# Tuning a minibinder against a Maritimibacter replication protein

The target is the plasmid replication protein C C-terminal domain-containing protein from Maritimibacter.

Target sequence: MRGTNLPSNLVLSTCPEILTYAQGDIRSWHDLARLADIVRPMMGITTDVWETAMDTMGAIEASIVIAAVLERFSEIKNPGAYLRTLTIRSKERHFSSSPMVMALGRRTAA

Starting minibinder: MKEFEKLEKEIKKIKNEAEFKKLAKKIIKFMKKAKTKEEKIQVLKLFKLLIKSYAKNFKNRDEFLDFLLKVFSNN

Here is the predicted structure of the unmutated complex.
């Protein structure tokens, strides 16, 4: 149960790309999860990979990962394989989205 | 890329859900083939255009997001 302490406004301020698909404001983790599910097929992430990630790390954590990966979409060769790797690390309790979001925030501040 | 310009024109002419789904599948196929940063950026622009162009057919955001979920979450 990691990464659940991240404020939604921090995630949204550091991961603006996913907001471009909303056509409006995002007000809840549920809204973020809806956007993640809409965008992940375009990123090459299959339903099977996505559902496994949600089952393993939780829908909110998985959605934060999608938002963060989208920020670096042009740099990540295979988002599906990347998410699969993170899912495995989550099963082994070696993954939290917090460092990923914090790293994006530091890039924006620079 | 001559195919990106063709897709842009098709996106602006979408009349119904069937055409939206067909173009969504084409864009997803192009993303799977995209290798360079530039190609990925271009496909992202097409995807954004598809979403934005079709949004006008809905009265509010929640109806549109529900439609998008229906189209994309099982594909």
């Amino acid at each position: 149960m990691r990464g659940t302490n991240l404020p939604s406004n921090l995630v949204l301020s550091t991961c603006p790309e996913i907001l471009t698909y909303a056509q409006g404001d995002i007000r809840s983790w549920h809204d973020l999860a809806r956007l993640a599910d809409i965008v992940r097929p375009m990123m090459g992430i299959t339903t099977d990979v996505w559902e496994t990630a949600m089952d393993t790390m939780g829908a909110i954590e998985a959605s934060i990962v999608i938002a963060a990966v989208l920020e670096r979409f042009s740099e990540i060769k295979n988002p599906g394989a990347y998410l699969r790797t993170l899912t495995i690390r989550s099963k082994e309790r070696h993954f939290s989205s917090s460092p990923m979001v914090m790293a994006l925030g530091r890039r924006t501040a620079a | 890329m001559k195919e990106f310009e063709k897709l842009e024109k098709e996106i602006k002419k979408i009349k119904n859900e069937a055409e939206f789904k067909k173009l969504a599948k084409k864009i997803i196929k192009f993303m799977k083939k995209a290798k360079t940063k530039e190609e990925k950026i271009q496909v992202l622009k097409l995807f954004k255009l598809l979403i934005k162009s079709y949004a006008k057919n809905f009265k509010n955001r929640d109806e549109f997001l529900d439609f998008l979920l229906k189209v994309f979450s099982n594909n």

All structures and binding effects described here come from computational prediction, and none has been measured.

## Round 1

Is a binder with N to E at position 57 and R to K at position 61 predicted to bind more strongly? Yes, it appears to, and it becomes the baseline.

Position 57, in the binder's third helix, makes no lasting target contact as either residue. In the fourth helix, K61 keeps the arginine's salt bridge to target D31 and hydrogen bond to the backbone of target D25, but stops packing against target Q23 and G24. Elsewhere, binder F72 picks up target M42, while binder M31 and F47 lose target F73 and Y21, respectively. These shifts do not clearly explain the gain, and neither mutation can be credited alone.

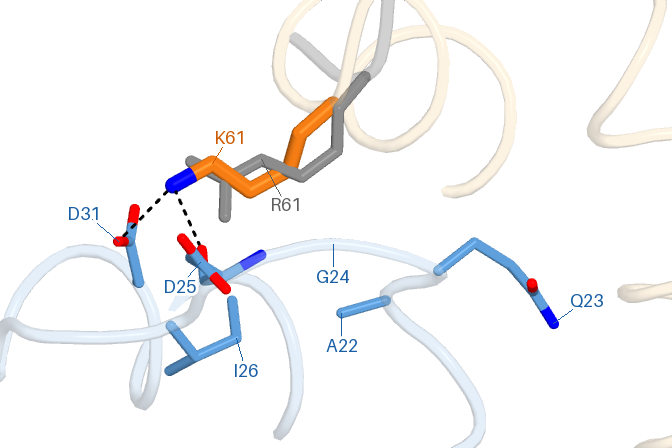
R to K at binder position 61 near target Q23, D25 and D31, with the old side chain gray, the new one orange and target residues blue. Here and below, any dashes link polar atoms that lie close in one sampled model; the text follows the consensus of the predictions, so the two can differ.

## Round 2

Should L to K at position 68 be carried forward? No; it is predicted to undermine binding severely.

Binder L68, in the fourth helix, rests against target I38. With lysine there, the prediction cannot place the binder reliably, so there are no new contacts to interpret. A likely difficulty is the cost of bringing a charge into a hydrophobic contact.

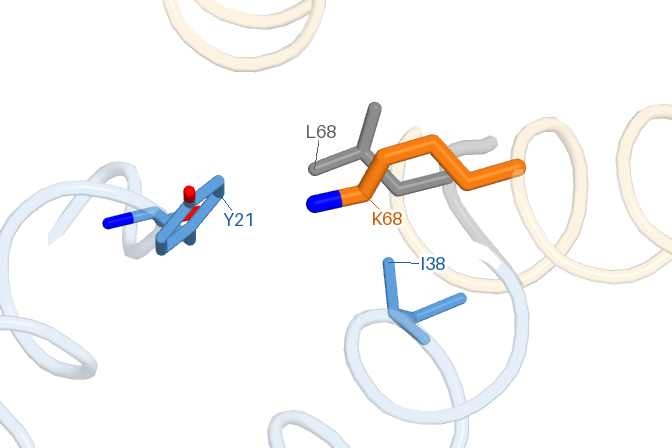
L to K at binder position 68, with target Y21 and I38.

## Round 3

Does L to I at position 65 leave predicted binding unchanged? Yes, essentially, so the baseline stays.

Both side chains pack against target R34 from the fourth helix. Arginine has a long nonpolar stem beneath its charged tip, and either isomer seems able to cover it.

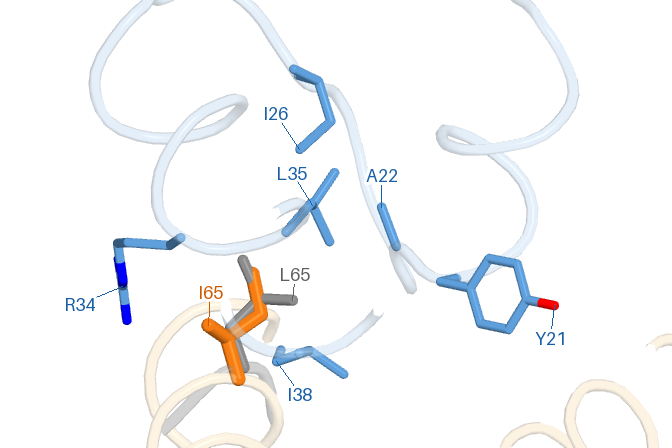
L to I at binder position 65, with target R34, L35 and I38.

## Round 4

Is the variant with K to R at position 40 predicted to bind more strongly? No, it appears comparable and is not kept.

Binder K40, in the third helix, lies against target F73. Arginine preserves that contact, reaches target K77 and hydrogen bonds to the backbone of target I76. A hydrogen bond to a loop must compete with water, which may be why the added contacts bring no clear benefit.

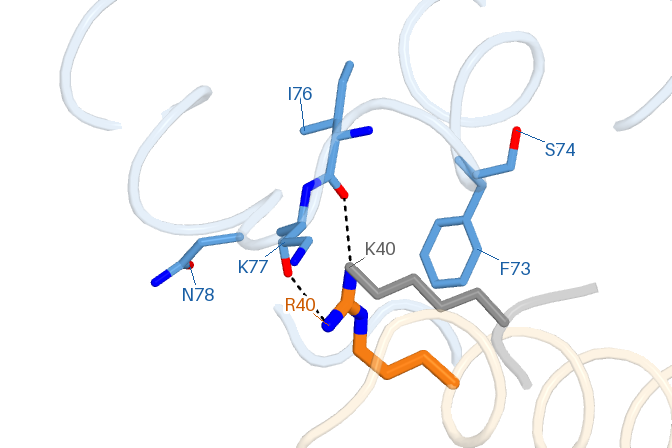
K to R at binder position 40, with target F73, I76 and K77.

## Round 5

Does L to S at position 44 belong in the design? No; it seems to weaken binding in the prediction.

Binder L44, in the third helix, packs against target F73, whereas serine only grazes target Y21 and F73. Binder F72 also loses target M42, although binder F47 and L65 gain target Y21 and L35, respectively. A small polar side chain probably leaves this hydrophobic surface poorly covered.

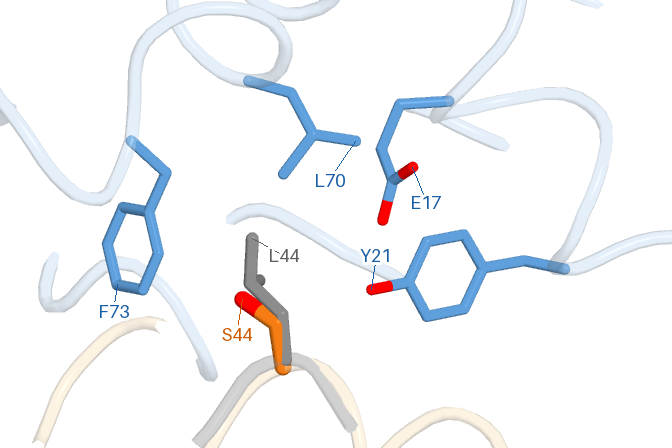
L to S at binder position 44, with target Y21 and F73.

## Round 6

Do I to V at position 41 and L to M at position 65 leave predicted binding unchanged? Yes, about the same, and neither is adopted.

In the third helix, binder position 41 trades target S74 for F73. The flexible binder M65 keeps target R34 and extends to L35 and I38, while binder F72 loses its contact with that same I38. Binder K48, I51 and A55 gain contacts too, yet together these conservative mutations seem to rearrange the interface without improving it.

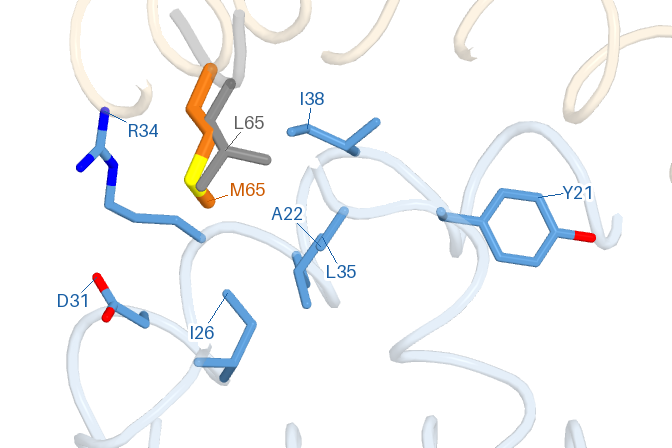
L to M at binder position 65, with target R34, L35 and I38.

## Round 7

Is the variant with F to Y at position 72 predicted to bind more strongly? No, it appears to bind far more weakly and is dropped.

From the fourth helix, both rings pack against target I38 and M42. Binder K37 loses target S74, but other binder residues gain contacts with target M42 and Y21, so the contacts alone do not account for so large a decline. One possibility is that the added hydroxyl, which forms no hydrogen bond to the target, is costly in these greasy surroundings.

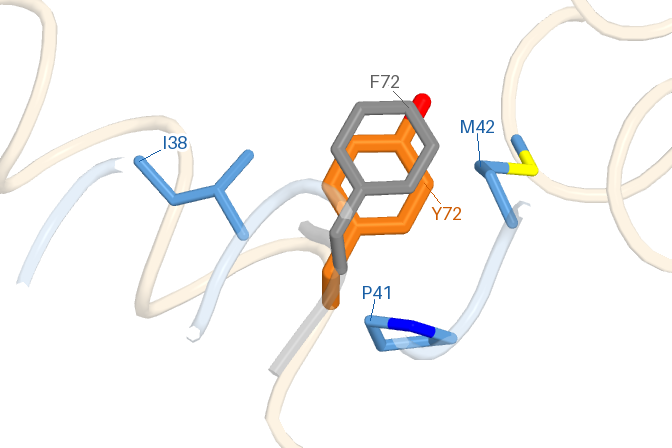
F to Y at binder position 72, with target I38, P41 and M42.

## Round 8

Should K to G at position 52 be carried forward? It is optional; predicted binding seems unaffected, and the baseline keeps lysine.

Binder K52, in the third helix, only brushes target Q23, and glycine has no persistent contact. The side chain evidently contributes little to the modelled interface.

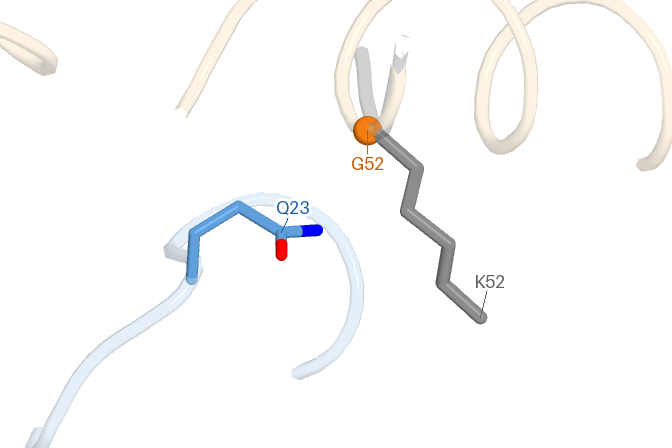
K to G at binder position 52, with target Q23.

## Round 9

Do I to F at position 41 and F to Y at position 47 leave predicted binding unchanged? No, it falls sharply, and both are set aside.

Binder F41 packs against target S74, as isoleucine does. Binder Y47, also in the third helix, retains target M42, adds Y21 and hydrogen bonds to the backbone of target I38. Meanwhile, binder F72 loses target M42. The extra bulk may disturb neighboring packing, but the pair does not reveal which mutation is responsible.

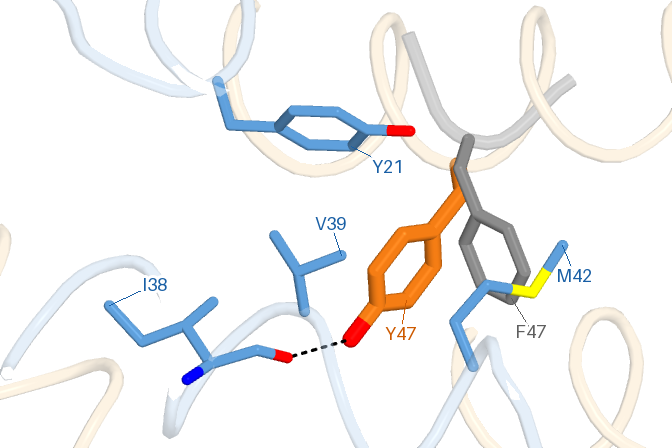
F to Y at binder position 47, with target Y21, I38 and M42.

## Round 10

Is a binder with K to V at position 52 and D to K at position 62 predicted to bind more strongly? No, it appears to bind more weakly, so the baseline stands.

Binder V52 skims target Q23, much like the lysine it replaces. Binder D62, in the fourth helix, forms a salt bridge and a backbone hydrogen bond with target R34, despite sitting near the like-charged target D31. Lysine loses both bonds and hardly reaches R34. Since position 52 tolerates glycine, the charge reversal is the likelier cause, though it is not tested alone.

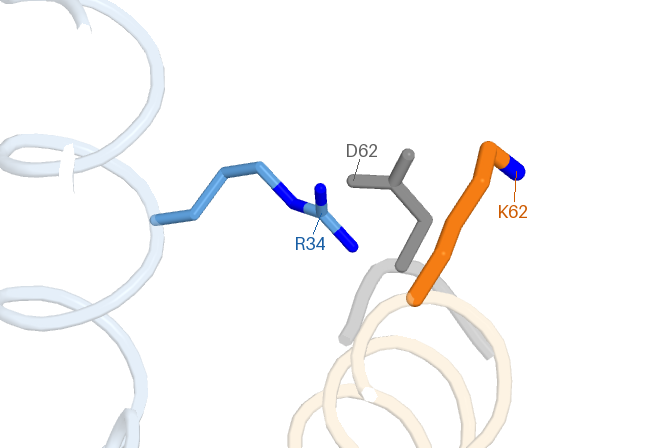
D to K at binder position 62, with target R34.

## Round 11

Should M to Q at position 31 go into the design? Yes; it is predicted to boost binding, and this variant becomes the baseline.

Binder M31, in the second helix, packs against target M42. Glutamine instead hydrogen bonds to the backbone of target P41 and M42. These lie at the end of a target helix, where free carbonyls often welcome a donor such as glutamine's amide. Binder K37 also gains packing against target F73 and hydrogen bonds to the backbone of target F73 and I76, so the benefit may extend beyond the mutated site.

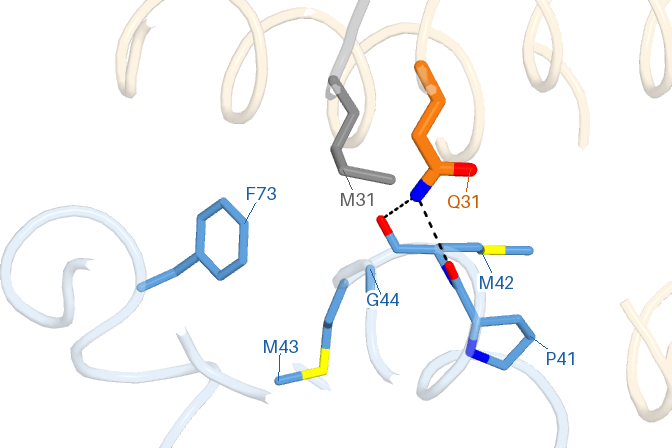
M to Q at binder position 31, with target P41, M42 and G44.

## Round 12

Do I to L at position 27 and K to R at position 40 leave predicted binding unchanged? Yes, roughly, and they are not retained.

Binder position 27, in the second helix, has no stable target contact either way. Binder R40 stays on target F73 and adds hydrogen bonds to the backbone of target I76 and K77. However, binder Q31 loses its bonds to the target backbone, and binder K37 loses its bond to target F73. The gains and losses may cancel.

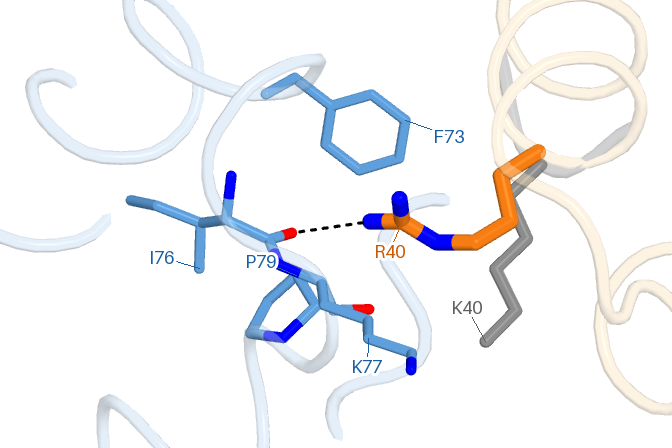
K to R at binder position 40, with target F73, I76 and K77.

## Round 13

Is a binder with L to N at position 44 and D to Q at position 62 predicted to bind more strongly? No, it appears much weaker and is discarded.

In this baseline, binder L44 nestles against target M42, M43 and F73, while asparagine makes only a glancing contact with target Y21. Binder Q62 hydrogen bonds to target R34 but cannot form the salt bridge. Binder K37 also loses its hold on target F73 and I76. Both mutations could contribute, and the loss of hydrophobic packing echoes round 5.

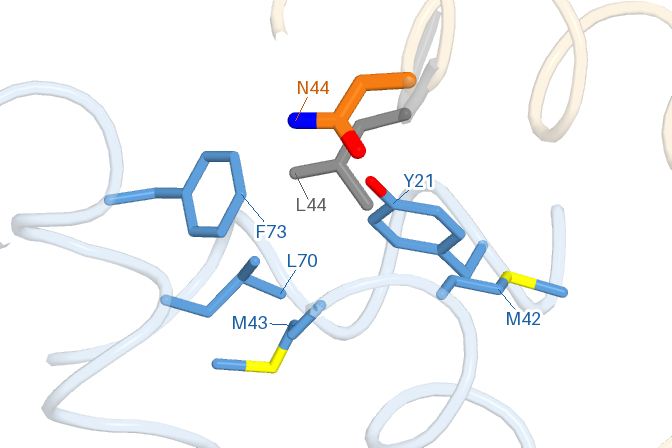
L to N at binder position 44, with target Y21, M42, M43 and F73.

## Round 14

Should K to L at position 37 and L to K at position 68 be carried forward? No; together they are predicted to weaken binding greatly.

Leucine at binder position 37, in the third helix, cannot supply lysine's hydrogen bonds to the backbone of target F73 and I76, and it packs only against target S74. Binder K68 still touches target I38 and hydrogen bonds to target Q23 and the backbone of target Y21, but those partners may not repay the cost of sheltering its charge. That mutation fares very poorly alone in round 2, so the effect of L37 remains uncertain.

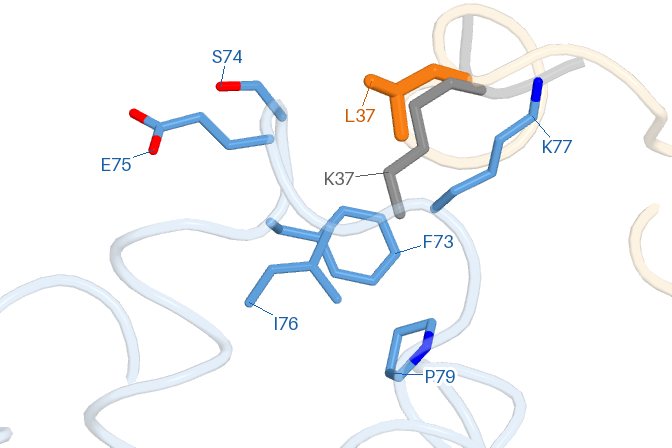
K to L at binder position 37, with target F73, S74 and I76.

## Round 15

Do A to K at position 18 and S to G at position 73 leave predicted binding unchanged? Yes, more or less, and the baseline stays.

Binder position 18, in the second helix, has no lasting target contact before or after. Binder S73, near the end of the fourth helix, lightly touches target D37 and R40, and glycine brushes only D37. There seems to be little to lose at either site.

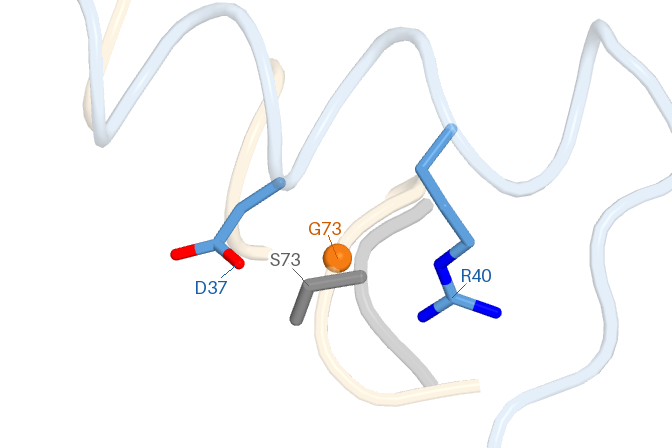
S to G at binder position 73, with target D37 and R40.

## Round 16

Is the variant with S to T at position 53 predicted to bind more strongly? No, it appears comparable and is not adopted.

Neither side chain engages the target consistently from this spot in the third helix, so the extra methyl group probably has nothing to add.

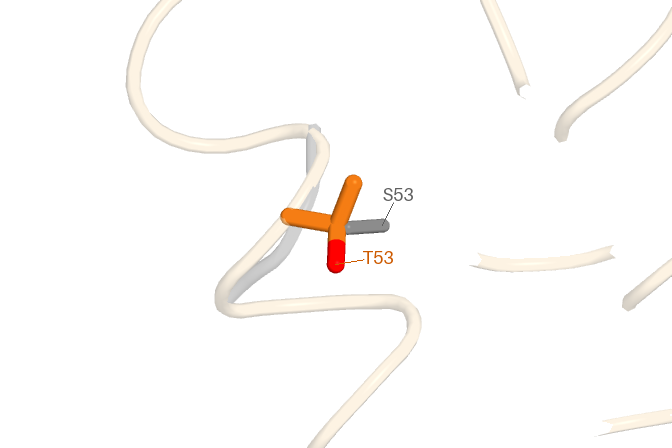
S to T at binder position 53, with no target residue close enough to be drawn.

## The resulting design

The best design is the round 11 baseline, carrying M to Q at position 31, N to E at position 57 and R to K at position 61. It is predicted to bind far better than the starting minibinder, and its interface is modelled with confidence.

Final sequence: MKEFEKLEKEIKKIKNEAEFKKLAKKIIKFQKKAKTKEEKIQVLKLFKLLIKSYAKEFKNKDEFLDFLLKVFSNN

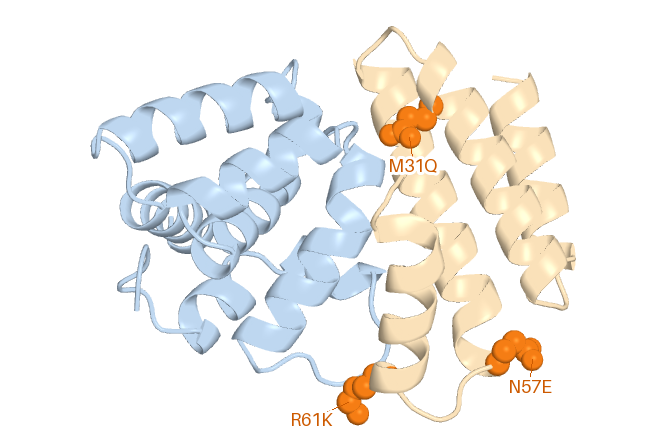
The final complex, with the target pale blue, the binder pale orange and side chains that differ from the start as orange spheres.

## What this target wants

The predictions favor a hydrophobic center. Binder L44, F47, I51, L68 and F72 cover target Y21, I38, M42, M43 and F73, with binder L65 and L69 extending the packing toward target R34. Leucine suits positions 44 and 68, and phenylalanine suits 72 and possibly 47. Position 65 accepts isoleucine and, in a paired change, methionine.

Around that center, they favor well-placed polar groups. Glutamine at binder position 31, the one mutation that helps in isolation, bonds to the backbone of target P41 and M42, while binder K37 bonds to that of target F73 and I76. Acidic binder D62 and D66 pair with target R34, and binder K48 pairs with target E17, although positions 48 and 66 are never varied. Lysine at binder position 61 lies against target D25 and is supported only together with E57.

The predictions argue against small polar residues at binder position 44, lysine at 68 and tyrosine at 72. Less certainly, they disfavor removing the negative charge at 62 or enlarging 41 and 47 together. The mutations tried at peripheral binder positions 18, 27, 53 and 73 make little difference, as do glycine at 52 and arginine at 40. Extra contacts alone are a poor guide: the favored designs keep the hydrophobic center intact and place hydrogen bonds and charges along its rim.